# Designing a minibinder against a Segatella salivae transposase IS30-like HTH domain-containing protein

Target sequence: MISEQQEKNIVSLYKEQRYSIADIMRKTNVGSAQTIYKVLEKHGVRRQRRSKQIRKISVCLDEKTDEILRAIKPRNISDFVCNLIKKCAVV

Starting binder: SSSRRRAKVIIEYDPDDEISEEGLARNAERVASIASVRIRKDGERPRIEIDIDFSNVRSSPAVVIGRAIARGIYRARRLGLLN

A model of the two together, with the target as the first chain:
Amino acid sequence: MISEQQEKNIVSLYKEQRYSIADIMRKTNVGSAQTIYKVLEKHGVRRQRRSKQIRKISVCLDEKTDEILRAIKPRNISDFVCNLIKKCAVV
Amino acid sequence: SSSRRRAKVIIEYDPDDEISEEGLARNAERVASIASVRIRKDGERPRIEIDIDFSNVRSSPAVVIGRAIARGIYRARRLGLLN
Repeated sequence: MISEQQEKNIVSLYKEQRYSIADIMRKTNVGSAQTIYKVLEKHGVRRQRRSKQIRKISVCLDEKTDEILRAIKPRNISDFVCNLIKKCAVV
Repeated sequence: SSSRRRAKVIIEYDPDDEISEEGLARNAERVASIASVRIRKDGERPRIEIDIDFSNVRSSPAVVIGRAIARGIYRARRLGLLN
């Protein structure tokens, strides 16, 4: 059972952008992450990205693949890869 | 032995980007037959080793490479090594 006060608290905590969903569940006594998402949707809160939450991964490519990638000459290889994934994932 | 020197590439990505898990899986599947992905734990950061067989590839090499990297990211996320 979710009170209006719990809903307001969920939204407020989410907008602070300092807490994980698990943290918010604990602070508001909510047992399901899906409840948090439903409350956010109900209140018109889009999921906000944490700015500067950039992760780095190390990808080791065989020599042929590296040659091809370098011949493409992307200005920013990370941006190139991420945009390609997003383009395919939307469809 | 046929050990080959590998080129290391650092990819910077935002795990909170709206890239869906389903979209990652779909891209990973499209390249599964030609891209070998192996994930090693290198300290606290995953190392994704990718080998691609271009011998019979008819699509854009850039698309193939992007999908192979997506496959690596997808598998690392499922293993709990990335968000």

All structures and binding effects here are computational predictions, not measurements.

## R6N/L24P/P46K/P61L

In the starting binder, the initial reference, loop residue R6 rests on target C60 and helix 1 residue L24 on target I85. P46 (strand 3) and P61 (helix 2) graze target S58 and I68, respectively. These edits may render the binder far less potent at binding the target. The mutant has no reliable pose and is dropped. Proline at 24 could disrupt helix 1, but no edit is isolated.

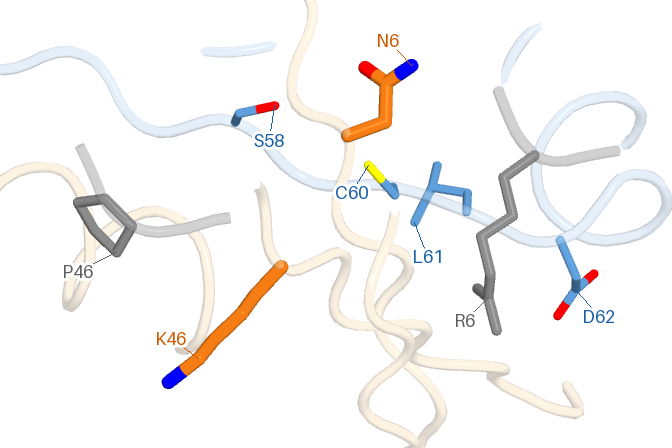
P46K and R6N laid onto the earlier pose near target S58, C60, L61 and D62, with old side chains gray, new ones orange and target residues blue. Only one of the repeated predictions is pictured each time, with dashes for its possible hydrogen bonds; a bond that most other predictions lack is treated as absent in the text.

## I11A/E12Q/D14M/D51E

In binder strand 1, I11 pairs its backbone with target I57 and contacts I77 and S78, while E12 meets target I54, K56 and S78. Binder D14 skims target Q53 and I54, and D51 sits near the like-charged target D62. According to the prediction, the edits make the binder much worse at holding the target. No dependable pose emerges. Losing the hydrophobic bulk of I11 is one possible cause.

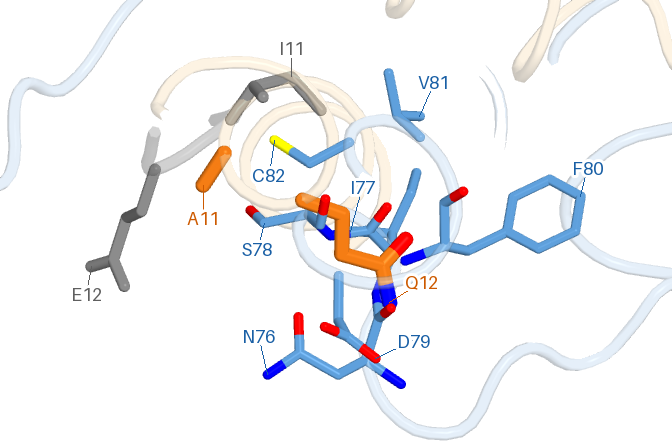
I11A and E12Q laid onto the earlier pose, beside target N76 through C82.

## E49K

Binder E49, in strand 3, only brushes target C60. Predicted binding under E49K is preserved, and the reference stays. The lysine is just as peripheral, which probably explains why reversing the charge matters so little.

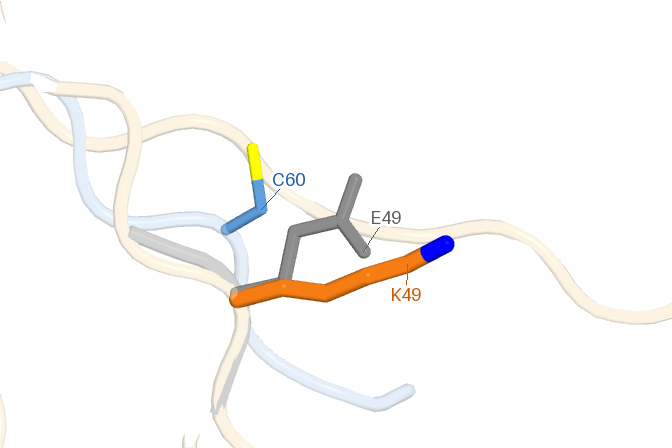
E49K beside target C60, with the old binder laid onto the new pose.

## A7P/N27A/F54Y/N83S

Binder A7 forms a backbone hydrogen bond with target L61 and touches D66. N27, in helix 1, leans on target C88, loop residue F54 lies against target T65 and I68, and N83 grazes target R55. The variant shows better predicted binding and becomes the reference.

P7, A27 and S83 keep their predecessors' contacts. Y54 adds a contact with target K64 and a hydrogen bond to T65, while binder I11 trades target I77 for V81. The tyrosine hydroxyl and a loop stiffened by proline may both help, though their contributions cannot be separated.

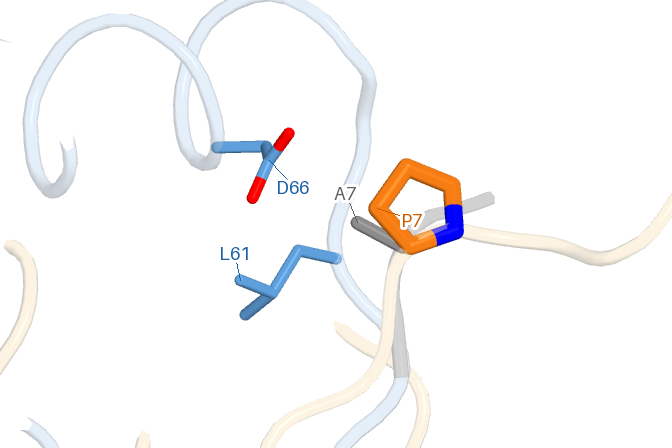
A7P beside target L61 and D66, with the old binder laid onto the new pose.

## P7L/E12Y/E18L/I50N

Binder P7 meets target L61 and D66, and E12 makes a backbone hydrogen bond to target S78. Loop residue E18 hydrogen-bonds to target Y37 and forms a salt bridge with target R47. I50, in strand 3, pairs with target C60 and D62 and covers L61. Next to the reference, the variant is predicted to bind far worse.

L7 keeps its contacts and Y12 spreads over target I54 and K56. L18 swaps its polar partners for target C82, and N50 retains only the C60 pairing. A polar residue at 50 may suit this hydrophobic patch poorly, but the other edits could share the blame.

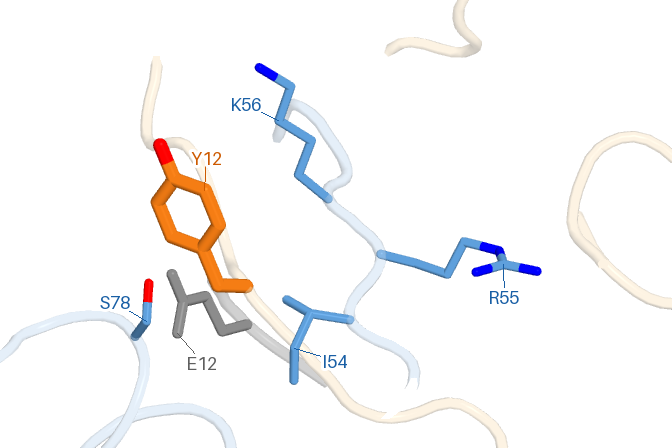
E12Y with target I54, R55, K56 and S78.

## I10S/D16Y/R47T/I65Q

Binder I10 lies on target K56 and S58, D16 on target R49, and R47 on target S58 and C60. I65, in helix 2, nestles against target T65, I68 and L69. The edits may render the binder much less potent than the reference.

S10 makes only glancing contacts, Y16 has no stable partner, and T47 keeps its neighbors. Q65 hydrogen-bonds to the backbone of target T65 but loses L69. Replacing isoleucines with polar residues plausibly costs more packing than that bond repays.

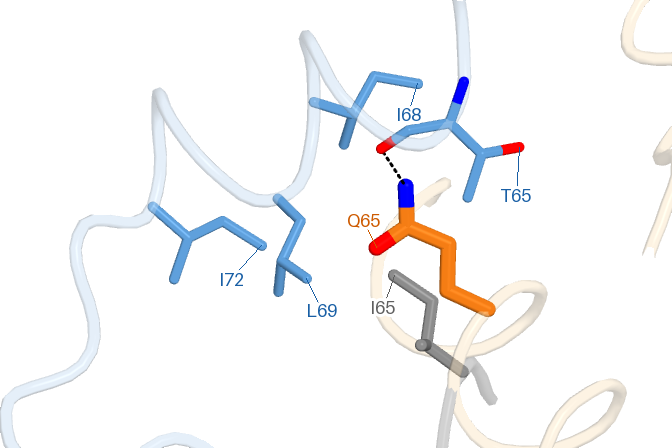
I65Q with target T65, I68, L69 and I72.

## P46V

Binder P46, in strand 3, makes only slight contact with target I57 and S58. According to the prediction, P46V makes the binder better at holding the target, and the mutant becomes the reference. V46 forms a backbone hydrogen bond with target S58. Valine favors strands and has the backbone NH that proline lacks, so it likely extends the pairing between the chains.

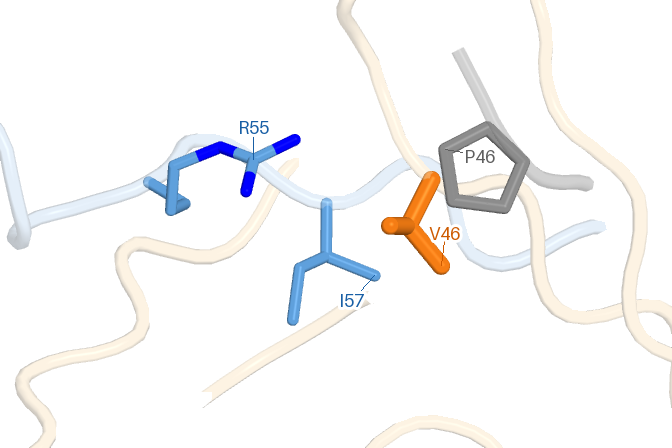
P46V with target R55 and I57.

## D16T/I48E/D51N

Binder D16 makes a backbone hydrogen bond with target I21. I48 pairs with target S58 and C60 and rests on I57, and D51 is still near target D62. Predicted binding under these edits is impaired, so they are dropped.

T16 merely skims target S51, and N51 removes the like-charge pairing. E48 keeps the backbone bonds but puts a carboxylate against target I57 and V59. Burying that charge may outweigh any relief at 51.

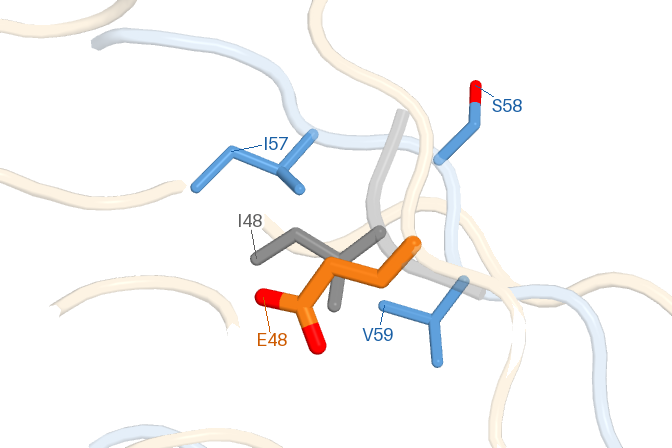
I48E with target I57, S58 and V59.

## I69F

Binder I69, in helix 2, sits among target V59, V81 and I85. The I69F variant shows far poorer predicted binding and is set aside. With no trustworthy pose, contacts cannot explain the result. The larger ring may be hard to accommodate in this particular binder sequence.

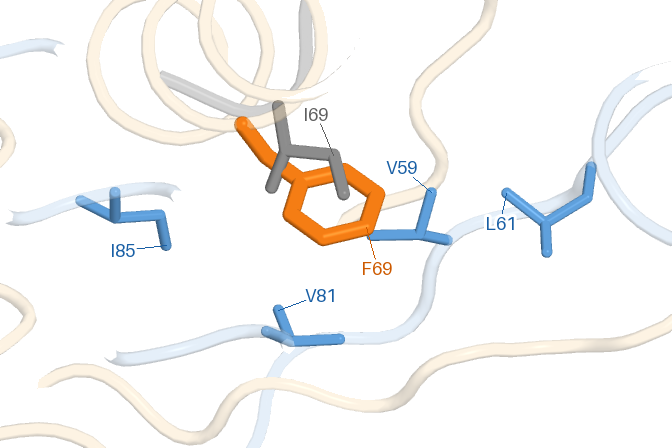
I69F with target V59, L61, V81 and I85.

## P15N

Binder loop residue P15 grazes target S20 and Q53. Next to the reference, the P15N variant is predicted to bind about equally well, and it is not kept. N15 only brushes target R50 and Q53, suggesting that this position carries little of the interface.

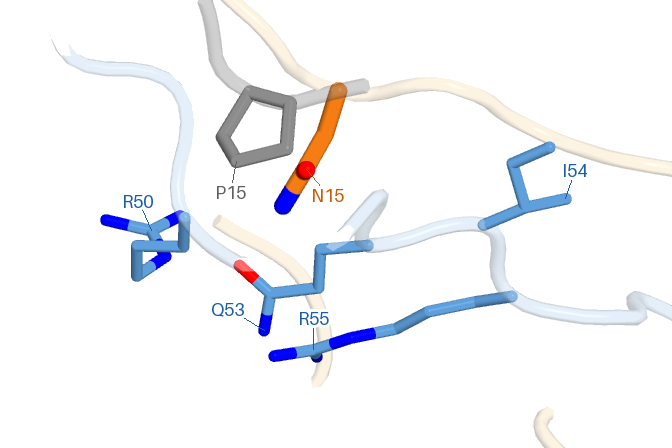
P15N with target R50, Q53, I54 and R55.

## P15I/V46L/E49V

Binder P15 again starts at the margin, while V46 pairs with target S58 and E49 touches target C60. The edits may leave the binder about as potent as the reference, which stays.

I15 reaches target Q53 and R55, L46 adds target I57, and V49 keeps C60. The backbone bond at 46 survives, consistent with it mattering more than the choice of valine or leucine.

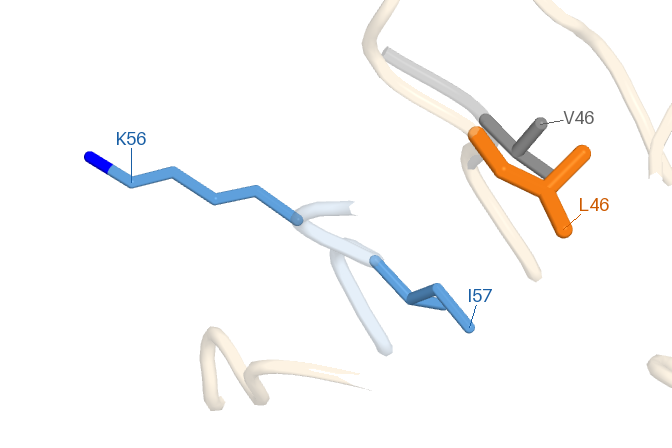
V46L beside target K56 and I57, with the old binder laid onto the new pose.

## E12D

In the reference, binder E12 engages the target through a backbone hydrogen bond to S78. According to the prediction, E12D makes the binder better at holding the target, and it is carried forward.

D12 keeps that bond, contacts target I54 and forms a salt bridge with target K56. The shorter side chain seems to place its charge better, even though binder D14 loses its salt bridge to target R49.

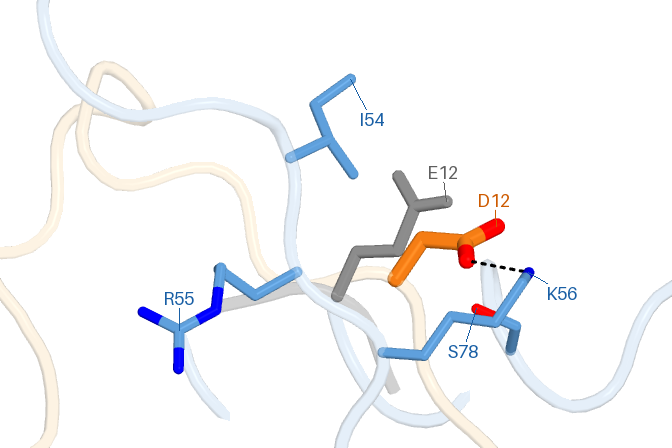
E12D with target I54, R55, K56 and S78.

## I48L

Binder I48 rests on target I57 and pairs with S58 and C60. Predicted binding under I48L is preserved, and the reference is unchanged. L48 keeps these contacts and adds target V59, while binder E49 and I50 lose their packing against target C60 and L61, respectively. Either aliphatic side chain appears to serve.

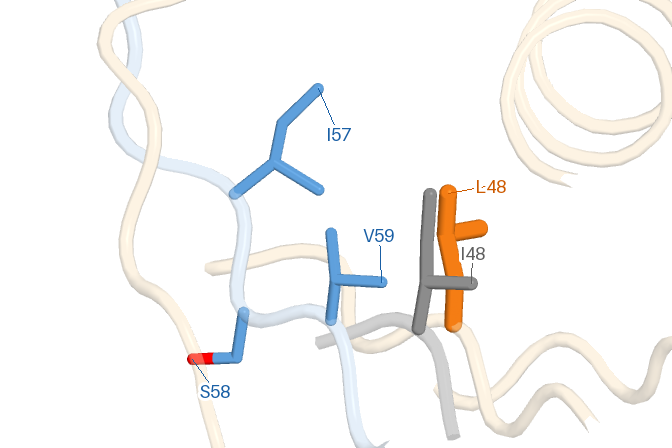
I48L with target I57, S58 and V59.

## G66S

Binder G66, in helix 2, lies just within reach of target L84, I85 and C88. The G66S variant shows much poorer predicted binding and is dropped. S66 presses on target L84 and I85, while binder L24 loses target A89 and E44 loses its backbone bond to target R55. The helices probably approach too closely here for even a small polar side chain.

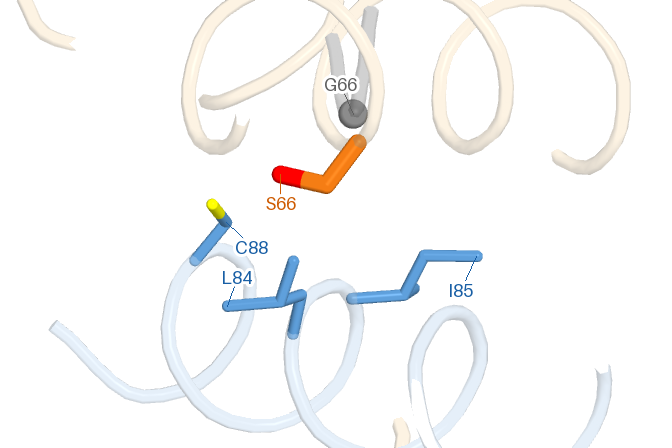
G66S with target L84, I85 and C88.

## E29A/R47D/I69F

Binder E29, in helix 1, has no lasting target contact. R47 lies on target S58 and C60, and I69 on target V59 and I85. Next to the reference, the variant is predicted to bind better, and it becomes the new reference.

A29 stays off the interface and D47 only grazes target S58. F69 spans target V59, L61, V81 and I85, apparently filling the hydrophobic patch more fully. Yet I69F alone fared far worse earlier, so its effect seems to depend on E29A, R47D or the intervening E12D. The contacts do not reveal which.

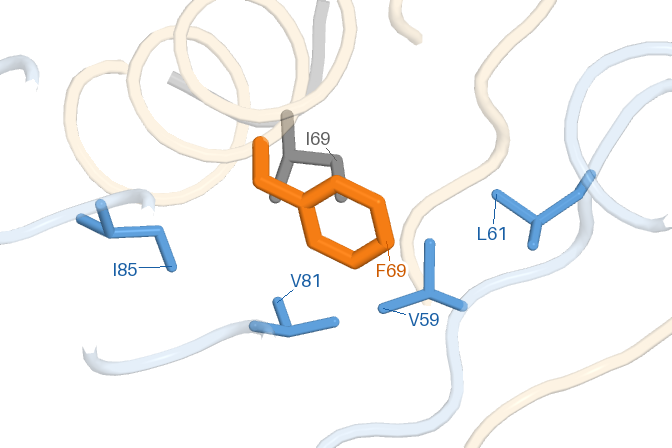
I69F with target V59, L61, V81 and I85.

## R26K

Binder R26, in helix 1, skims target V91. R26K may leave the binder about as potent as the reference, and it is not kept. K26 has the same charge and the same marginal contact, so little presumably changes.

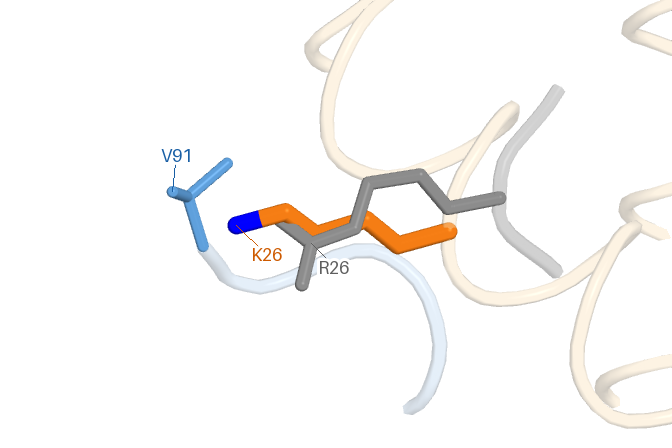
R26K beside target V91.

## The best design

The best design carries A7P/E12D/N27A/E29A/P46V/R47D/F54Y/I69F/N83S. It has a confidently modelled interface and is predicted to bind far better than the starting binder.

Final binder: SSSRRRPKVIIDYDPDDEISEEGLARAAARVASIASVRIRKDGERVDIEIDIDYSNVRSSPAVVIGRAFARGIYRARRLGLLS

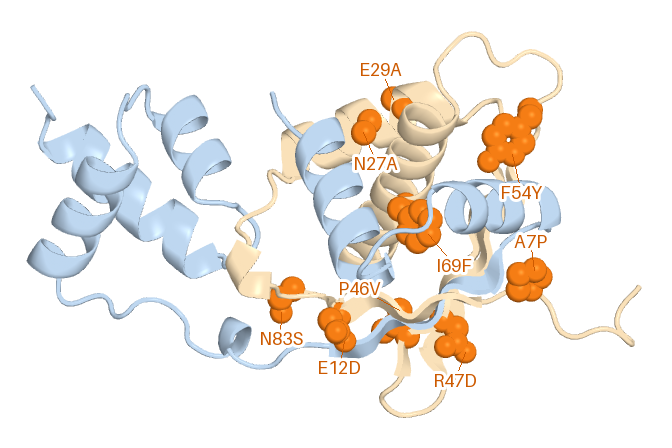
The whole final complex, with the target pale blue, the binder pale orange and side chains that differ from the start as orange spheres.

## What the target wants

The predictions favor backbone pairing along target R55 to D62, through binder positions 7, 9, 11 and 13 on one side and 46, 48, 50 and 52 on the other. Position 46 does better with valine than proline and appears to accept leucine. Aspartate at 12 supplies a salt bridge to target K56.

They also favor hydrophobic side chains at binder 11, 48, 50, 65 and 69, covering target I57, V59, L61, I68, L69, V81 and I85. Tyrosine at 54 offers both packing and a hydrogen bond to target T65, though it is never tested alone. Binder positions 15, 26 and 49 tolerate the substitutions tried.

The predictions argue for keeping glycine at 66 and against assuming that phenylalanine at 69 suits every background. Polar or charged residues at 48, 50 and 65, alanine at 11 and proline at 24 also look best avoided, although that evidence comes only from mutants with several edits.